The target is dTDP-4-dehydrorhamnose 3,5-epimerase.

Target sequence: MLKGIKIKPLKRHFDERGSFTEIMRIDWKDILDEDGFVQANLSISYPGIIRAWHRHLRGQTDYFICLNGAIKICAYDDETKELDEIISTGEEPKIVKIPGHYWHGFKAIGDKPAWLLYFVNRLYDYQNPDEERRPWNDETIIPKLINGKKDDSRVNKPWNWLAPPHK

Starting minibinder: SSDDASKLSKGQQAILLITALIVAFAAAGGDFAPGTELGVRIPKSELTDEEWEEVKDFIKENGLEDDIDDDDFLVRATARAR

All structures and binding outcomes here are computational predictions, and none has been measured.

## Design 1

The binder mutations L8S/E37L/L47K come out far behind the starting design in the prediction, so the start remains the incumbent, the best design so far. In it, binder L8 rests on target V38, and binder L47 grazes target I26. Binder E37 lies against target F20 and forms backbone hydrogen bonds with target S19 and T21. The variant cannot be placed reliably, so its contacts offer no explanation.

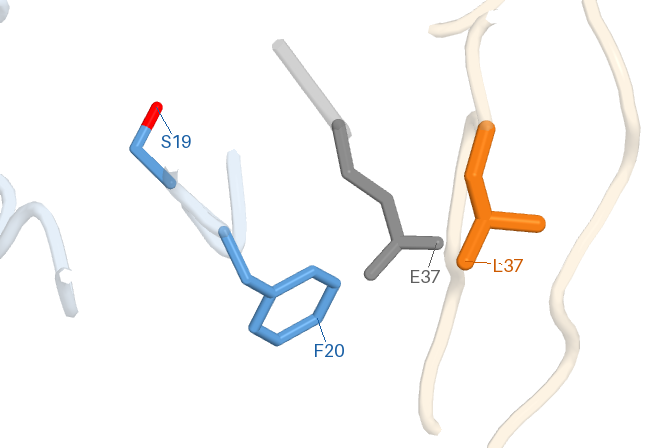
E37L near target S19 and F20, with the variant overlaid on the earlier pose, the old side chain gray, the new one orange and target residues blue. Dashes in these pictures mark polar contacts in a single prediction; the text counts only contacts that most of the models share.

## Design 2

A28V/L38V is expected to be a weaker binder than the incumbent. Binder position 28 meets target W115 with either side chain. On the binder's first strand, L38 reaches both target I23 and L67, whereas the shorter valine reaches only I23. Poorer coverage of this hydrophobic patch may contribute, though neither mutation is tested alone.

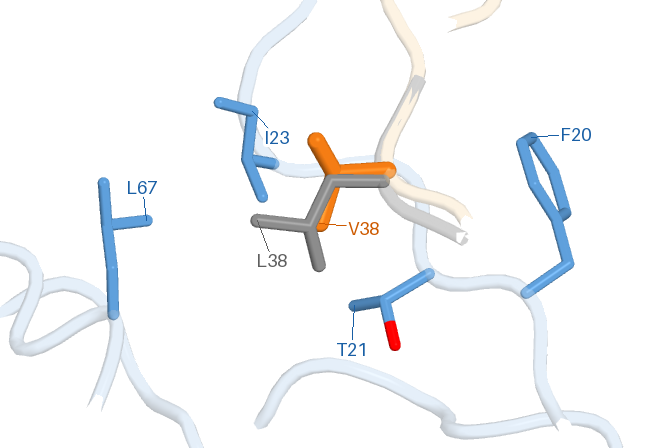
L38V beside target F20, T21, I23 and L67.

## Design 3

With L8Q/L21M/L38D, the binder falls far behind in the prediction. Its Q8 adds a hydrogen bond to the backbone of target V38, and its M21 settles against target I23. Binder D38 forms a salt bridge with target R12 but gives up target L67. Placing a charge beside hydrophobic residues plausibly costs more than the new contacts repay.

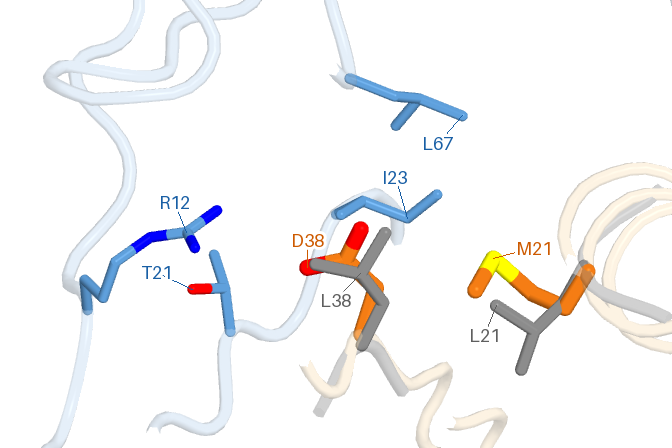
L38D and L21M with target R12, T21, I23 and L67.

## Design 4

S1H/Q13L/A24L is expected to bind much more weakly. Binder position 1 makes no stable contact, and position 13 keeps its contact with target F37. On the binder's first helix, L24 engages target L42 and L67, which alanine only brushed. However, binder A20 loses target L117 and F119, and binder L16 loses target A40, suggesting that added bulk props the helix away.

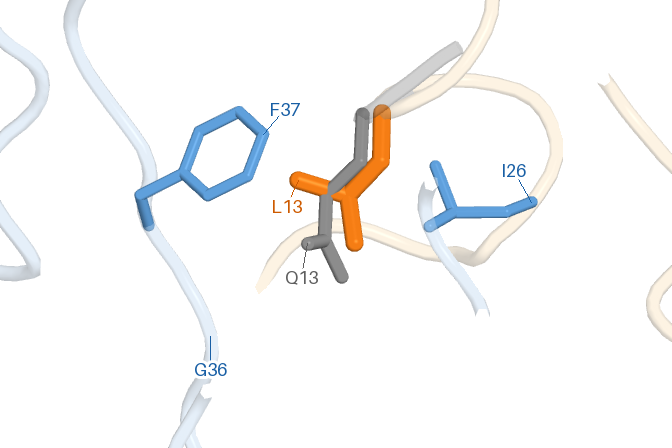
Q13L near target I26, G36 and F37.

## Design 5

A24V/D31E comes out ahead in the prediction and becomes the incumbent. Binder V24 nestles among target L42, L67, W115 and L117, a hydrophobic patch that alanine hardly reached. In the following binder loop, E31 keeps the backbone hydrogen bond to target N68 and still lies against target W115, though it loses aspartate's hydrogen bond to that residue. Valine may fill the space without the crowding suspected for leucine, but its share of the gain is not isolated.

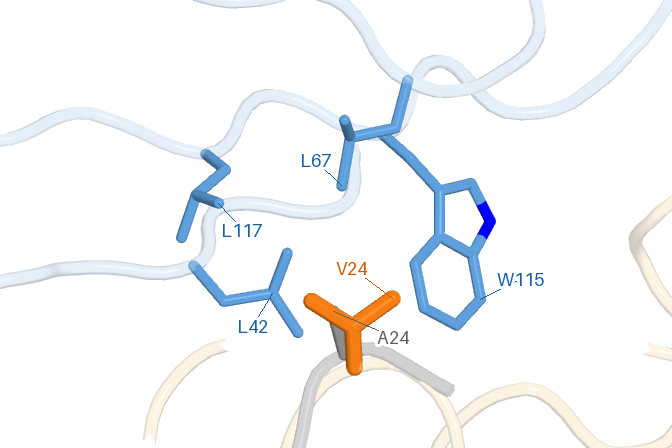
A24V among target L42, L67, W115 and L117.

## Design 6

Adding A27V/A28T/R41W puts the design far behind the new incumbent in the prediction. Binder position 27 switches from target W115 to L42, while binder T28 leans on W115. On the binder's first strand, W41 contacts target E22 and R25 and gains a backbone hydrogen bond with target M24, but cannot replace arginine's salt bridge to E22. Losing that charge pair is one plausible cost.

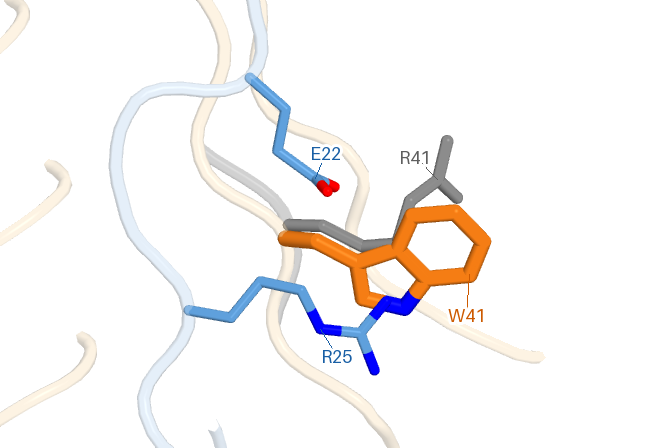
R41W beside target E22 and R25.

## Design 7

D3S/F25M/D72S is expected to be a stronger binder, and all three mutations are carried forward. They sit in the binder's opening loop, first helix and third strand, respectively, and none touches the target consistently before or after. Reduced negative charge or altered internal packing could matter, but the contacts do not explain the gain.

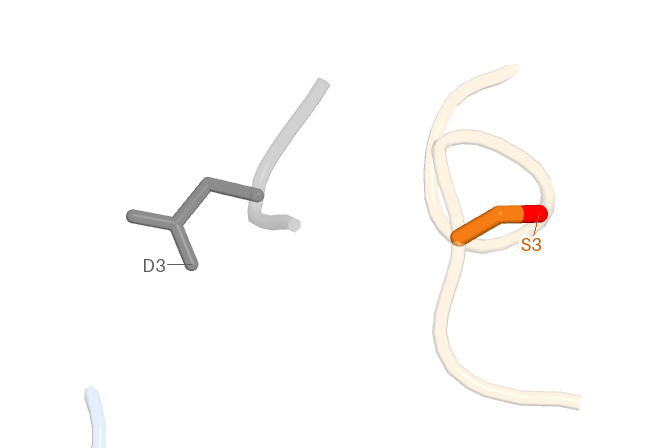
D3S, with the old binder overlaid on the new pose and no target residue near enough to draw.

## Design 8

L64I/D66V moves ahead in the prediction and takes over as the incumbent. Both binder loop positions lack stable target contacts with either side chain. Another acidic residue disappears, but the interface shows no change that accounts for the result.

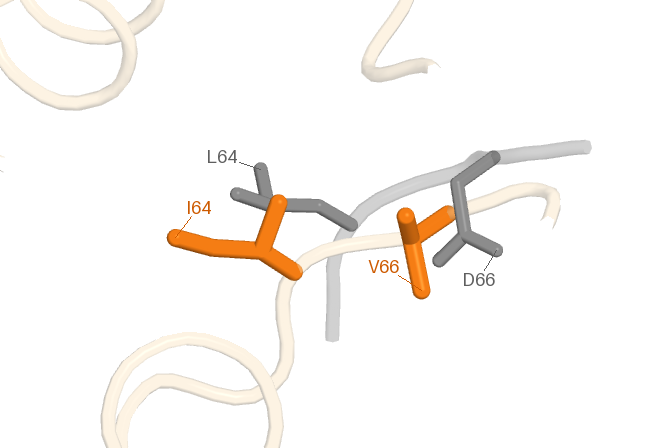
L64I and D66V, with no target residue close enough to show.

## Design 9

For L8S/A20L, the expectation is a much weaker binder. Serine at binder position 8 only skims target V38, where leucine packed. Binder L20 reaches target A40 and L117 as well as F119, yet binder V24, a helical turn away, loses target L42 and L67. As in design 4, a larger side chain seems to gain contacts at its neighbors' expense, although L8S may also contribute.

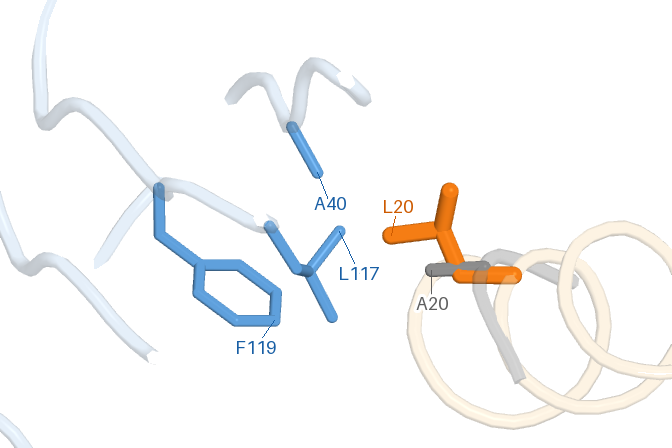
A20L against target A40, L117 and F119.

## Design 10

G35N/G39S lands far behind the incumbent in the prediction. The binder's G35 pairs through its backbone with target S19, and its G39 with target T21 and I23. Both replacements retain those bonds and add others, asparagine to the backbone of target R17 and serine to that of target T21. The contacts do not explain the drop; perhaps glycine accommodates this backbone geometry with less strain.

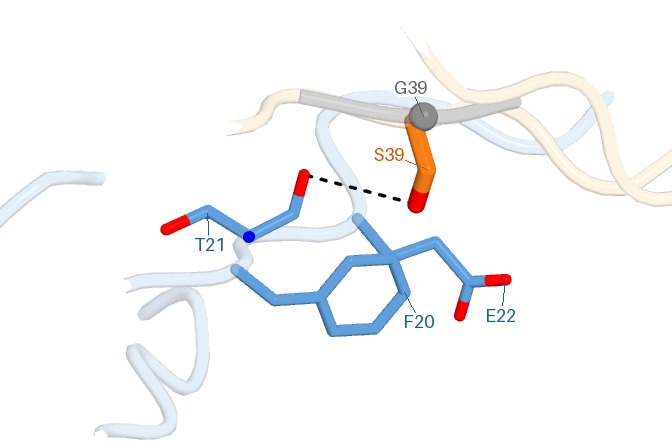
G39S alongside target F20, T21 and E22.

## Design 11

K10E/A27M/L38F comes out about level in the prediction, and the incumbent stays. Binder E10 loses lysine's hydrogen bond to the backbone of target I26. Meanwhile, binder M27 adds target L42 to its contact with W115, and binder F38 keeps target I23 and L67 while adding T21. Extra packing may offset the lost bond, or each change may matter little.

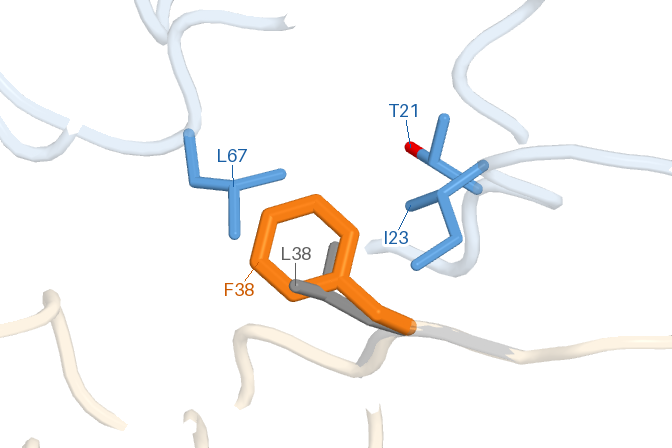
L38F with target T21, I23 and L67.

## Design 12

K10S/G39Y is expected to weaken binding. Binder S10 loses the hydrogen bond to target I26 and most of its contact there. Binder Y39 preserves the backbone pairing and spreads over target F20, T21 and E22. The salt bridges from binder R41 to target E22 and from binder E46 to target K29 both disappear, which may outweigh the added packing.

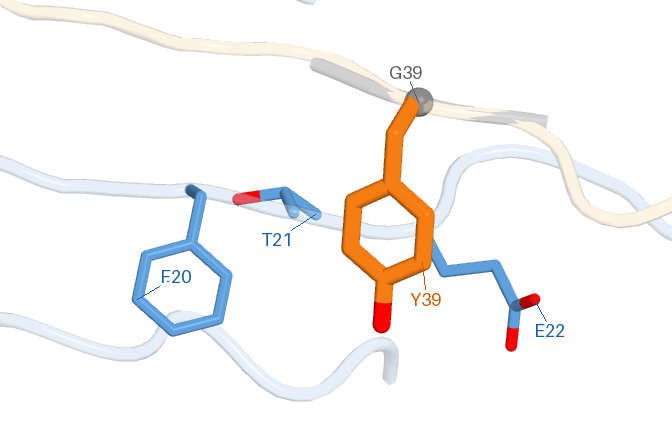
G39Y next to target F20, T21 and E22.

## Design 13

P43Q/L47K trails far behind in the prediction. On the binder's first strand, P43 rests on target D27, whereas glutamine meets target R25 instead. Binder position 47 remains at the fringe of target I26. Farther away, binder K10 loses its hydrogen bond to I26 and binder A27 loses target W115, hinting at a wider shift in how the binder sits.

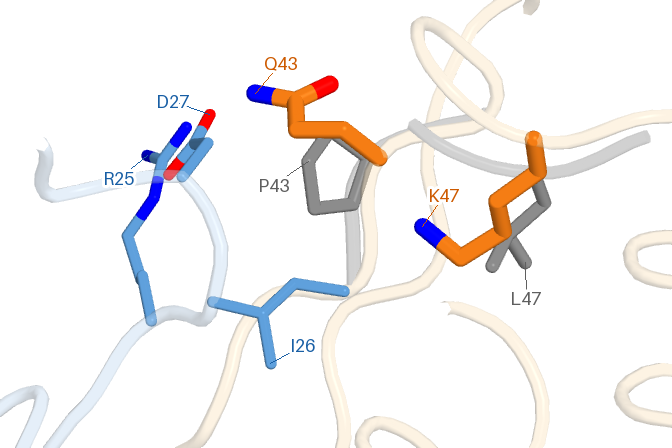
P43Q and L47K near target R25, I26 and D27.

## Design 14

The pair A14Y/L21V yields what is expected to be a weaker binder. Both helix positions gain packing, binder Y14 on target I26 and binder V21 on target I23. However, binder K10 loses its hydrogen bond to I26, possibly because tyrosine crowds the same site.

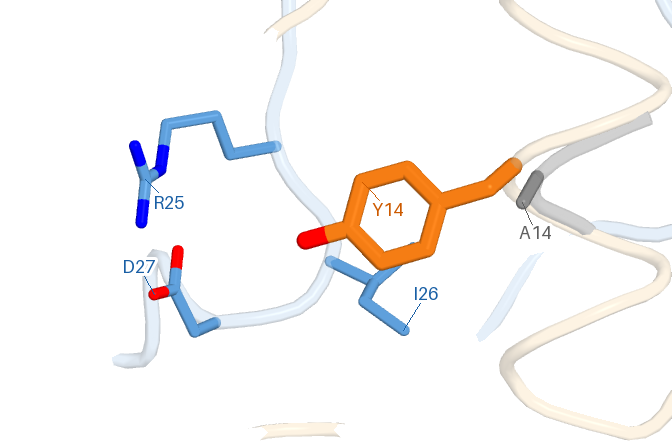
A14Y beside target R25, I26 and D27.

## Design 15

A14P/E46A comes out behind in the prediction. Binder A46 still touches target I26 but loses glutamate's salt bridge to target K29. Binder P14 also meets I26, while binder K10 loses its hold on that residue. Proline tends to distort helices, so either mutation could be responsible.

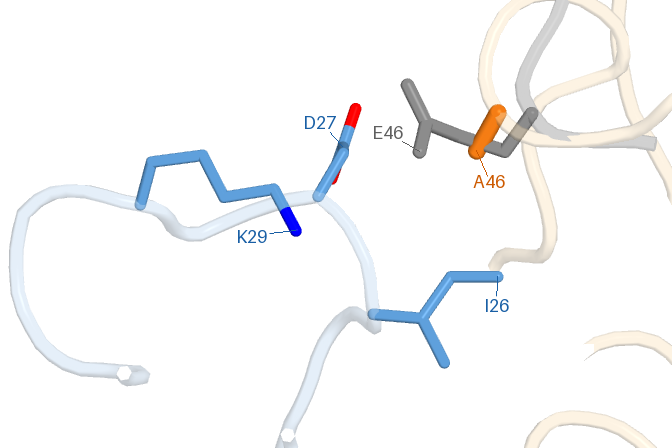
E46A with target I26, D27 and K29.

## What this target wants

The overall best is design 8, which carries D3S/A24V/F25M/D31E/L64I/D66V/D72S. It comes out far ahead of the start in the prediction, with a confidently modelled interface.

Final sequence: SSSDASKLSKGQQAILLITALIVVMAAAGGEFAPGTELGVRIPKSELTDEEWEEVKDFIKENGIEVDIDDDSFLVRATARAR

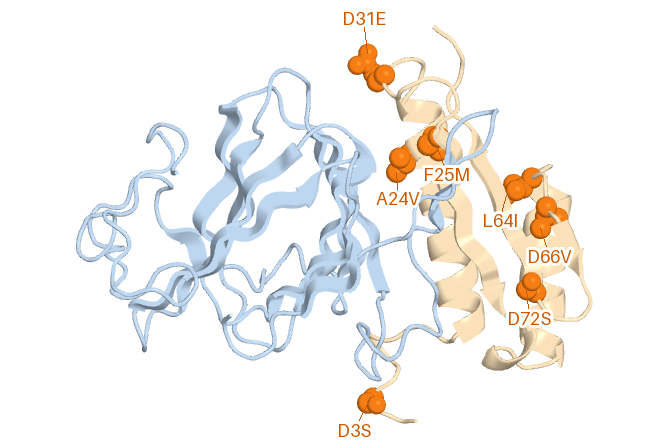
The final complex, with the target pale blue, the binder pale orange and side chains that differ from the start as orange spheres.

The predictions favor a binder helix with a closely fitted hydrophobic face. Binder L16 and L17 cover the target around F37, a small A20 meets target F119, and a medium-sized V24 contacts target L42, L67 and L117. Binder A27, A28 and F32 gather around target W115, while binder L8 covers target V38 at the other end.

They also favor backbone pairing from binder positions 35, 37 and 39 to target S19, T21 and I23, with glycine at 35 and 39. Binder position 38 appears to suit a hydrophobic side chain long enough to reach target L67, such as leucine or perhaps phenylalanine. Polar links complete the interface: binder K10 to the backbone of target I26, binder R41 to target E22, and binder E46 to target K29.

The predictions disfavor binders with leucine at 20 or 24, aspartate at 38, tyrosine or proline at 14, glutamine at 43, or broken salt bridges. Because mutations always come in groups, these preferences are inferences. An added contact is best judged together with what the rest of the interface gives up.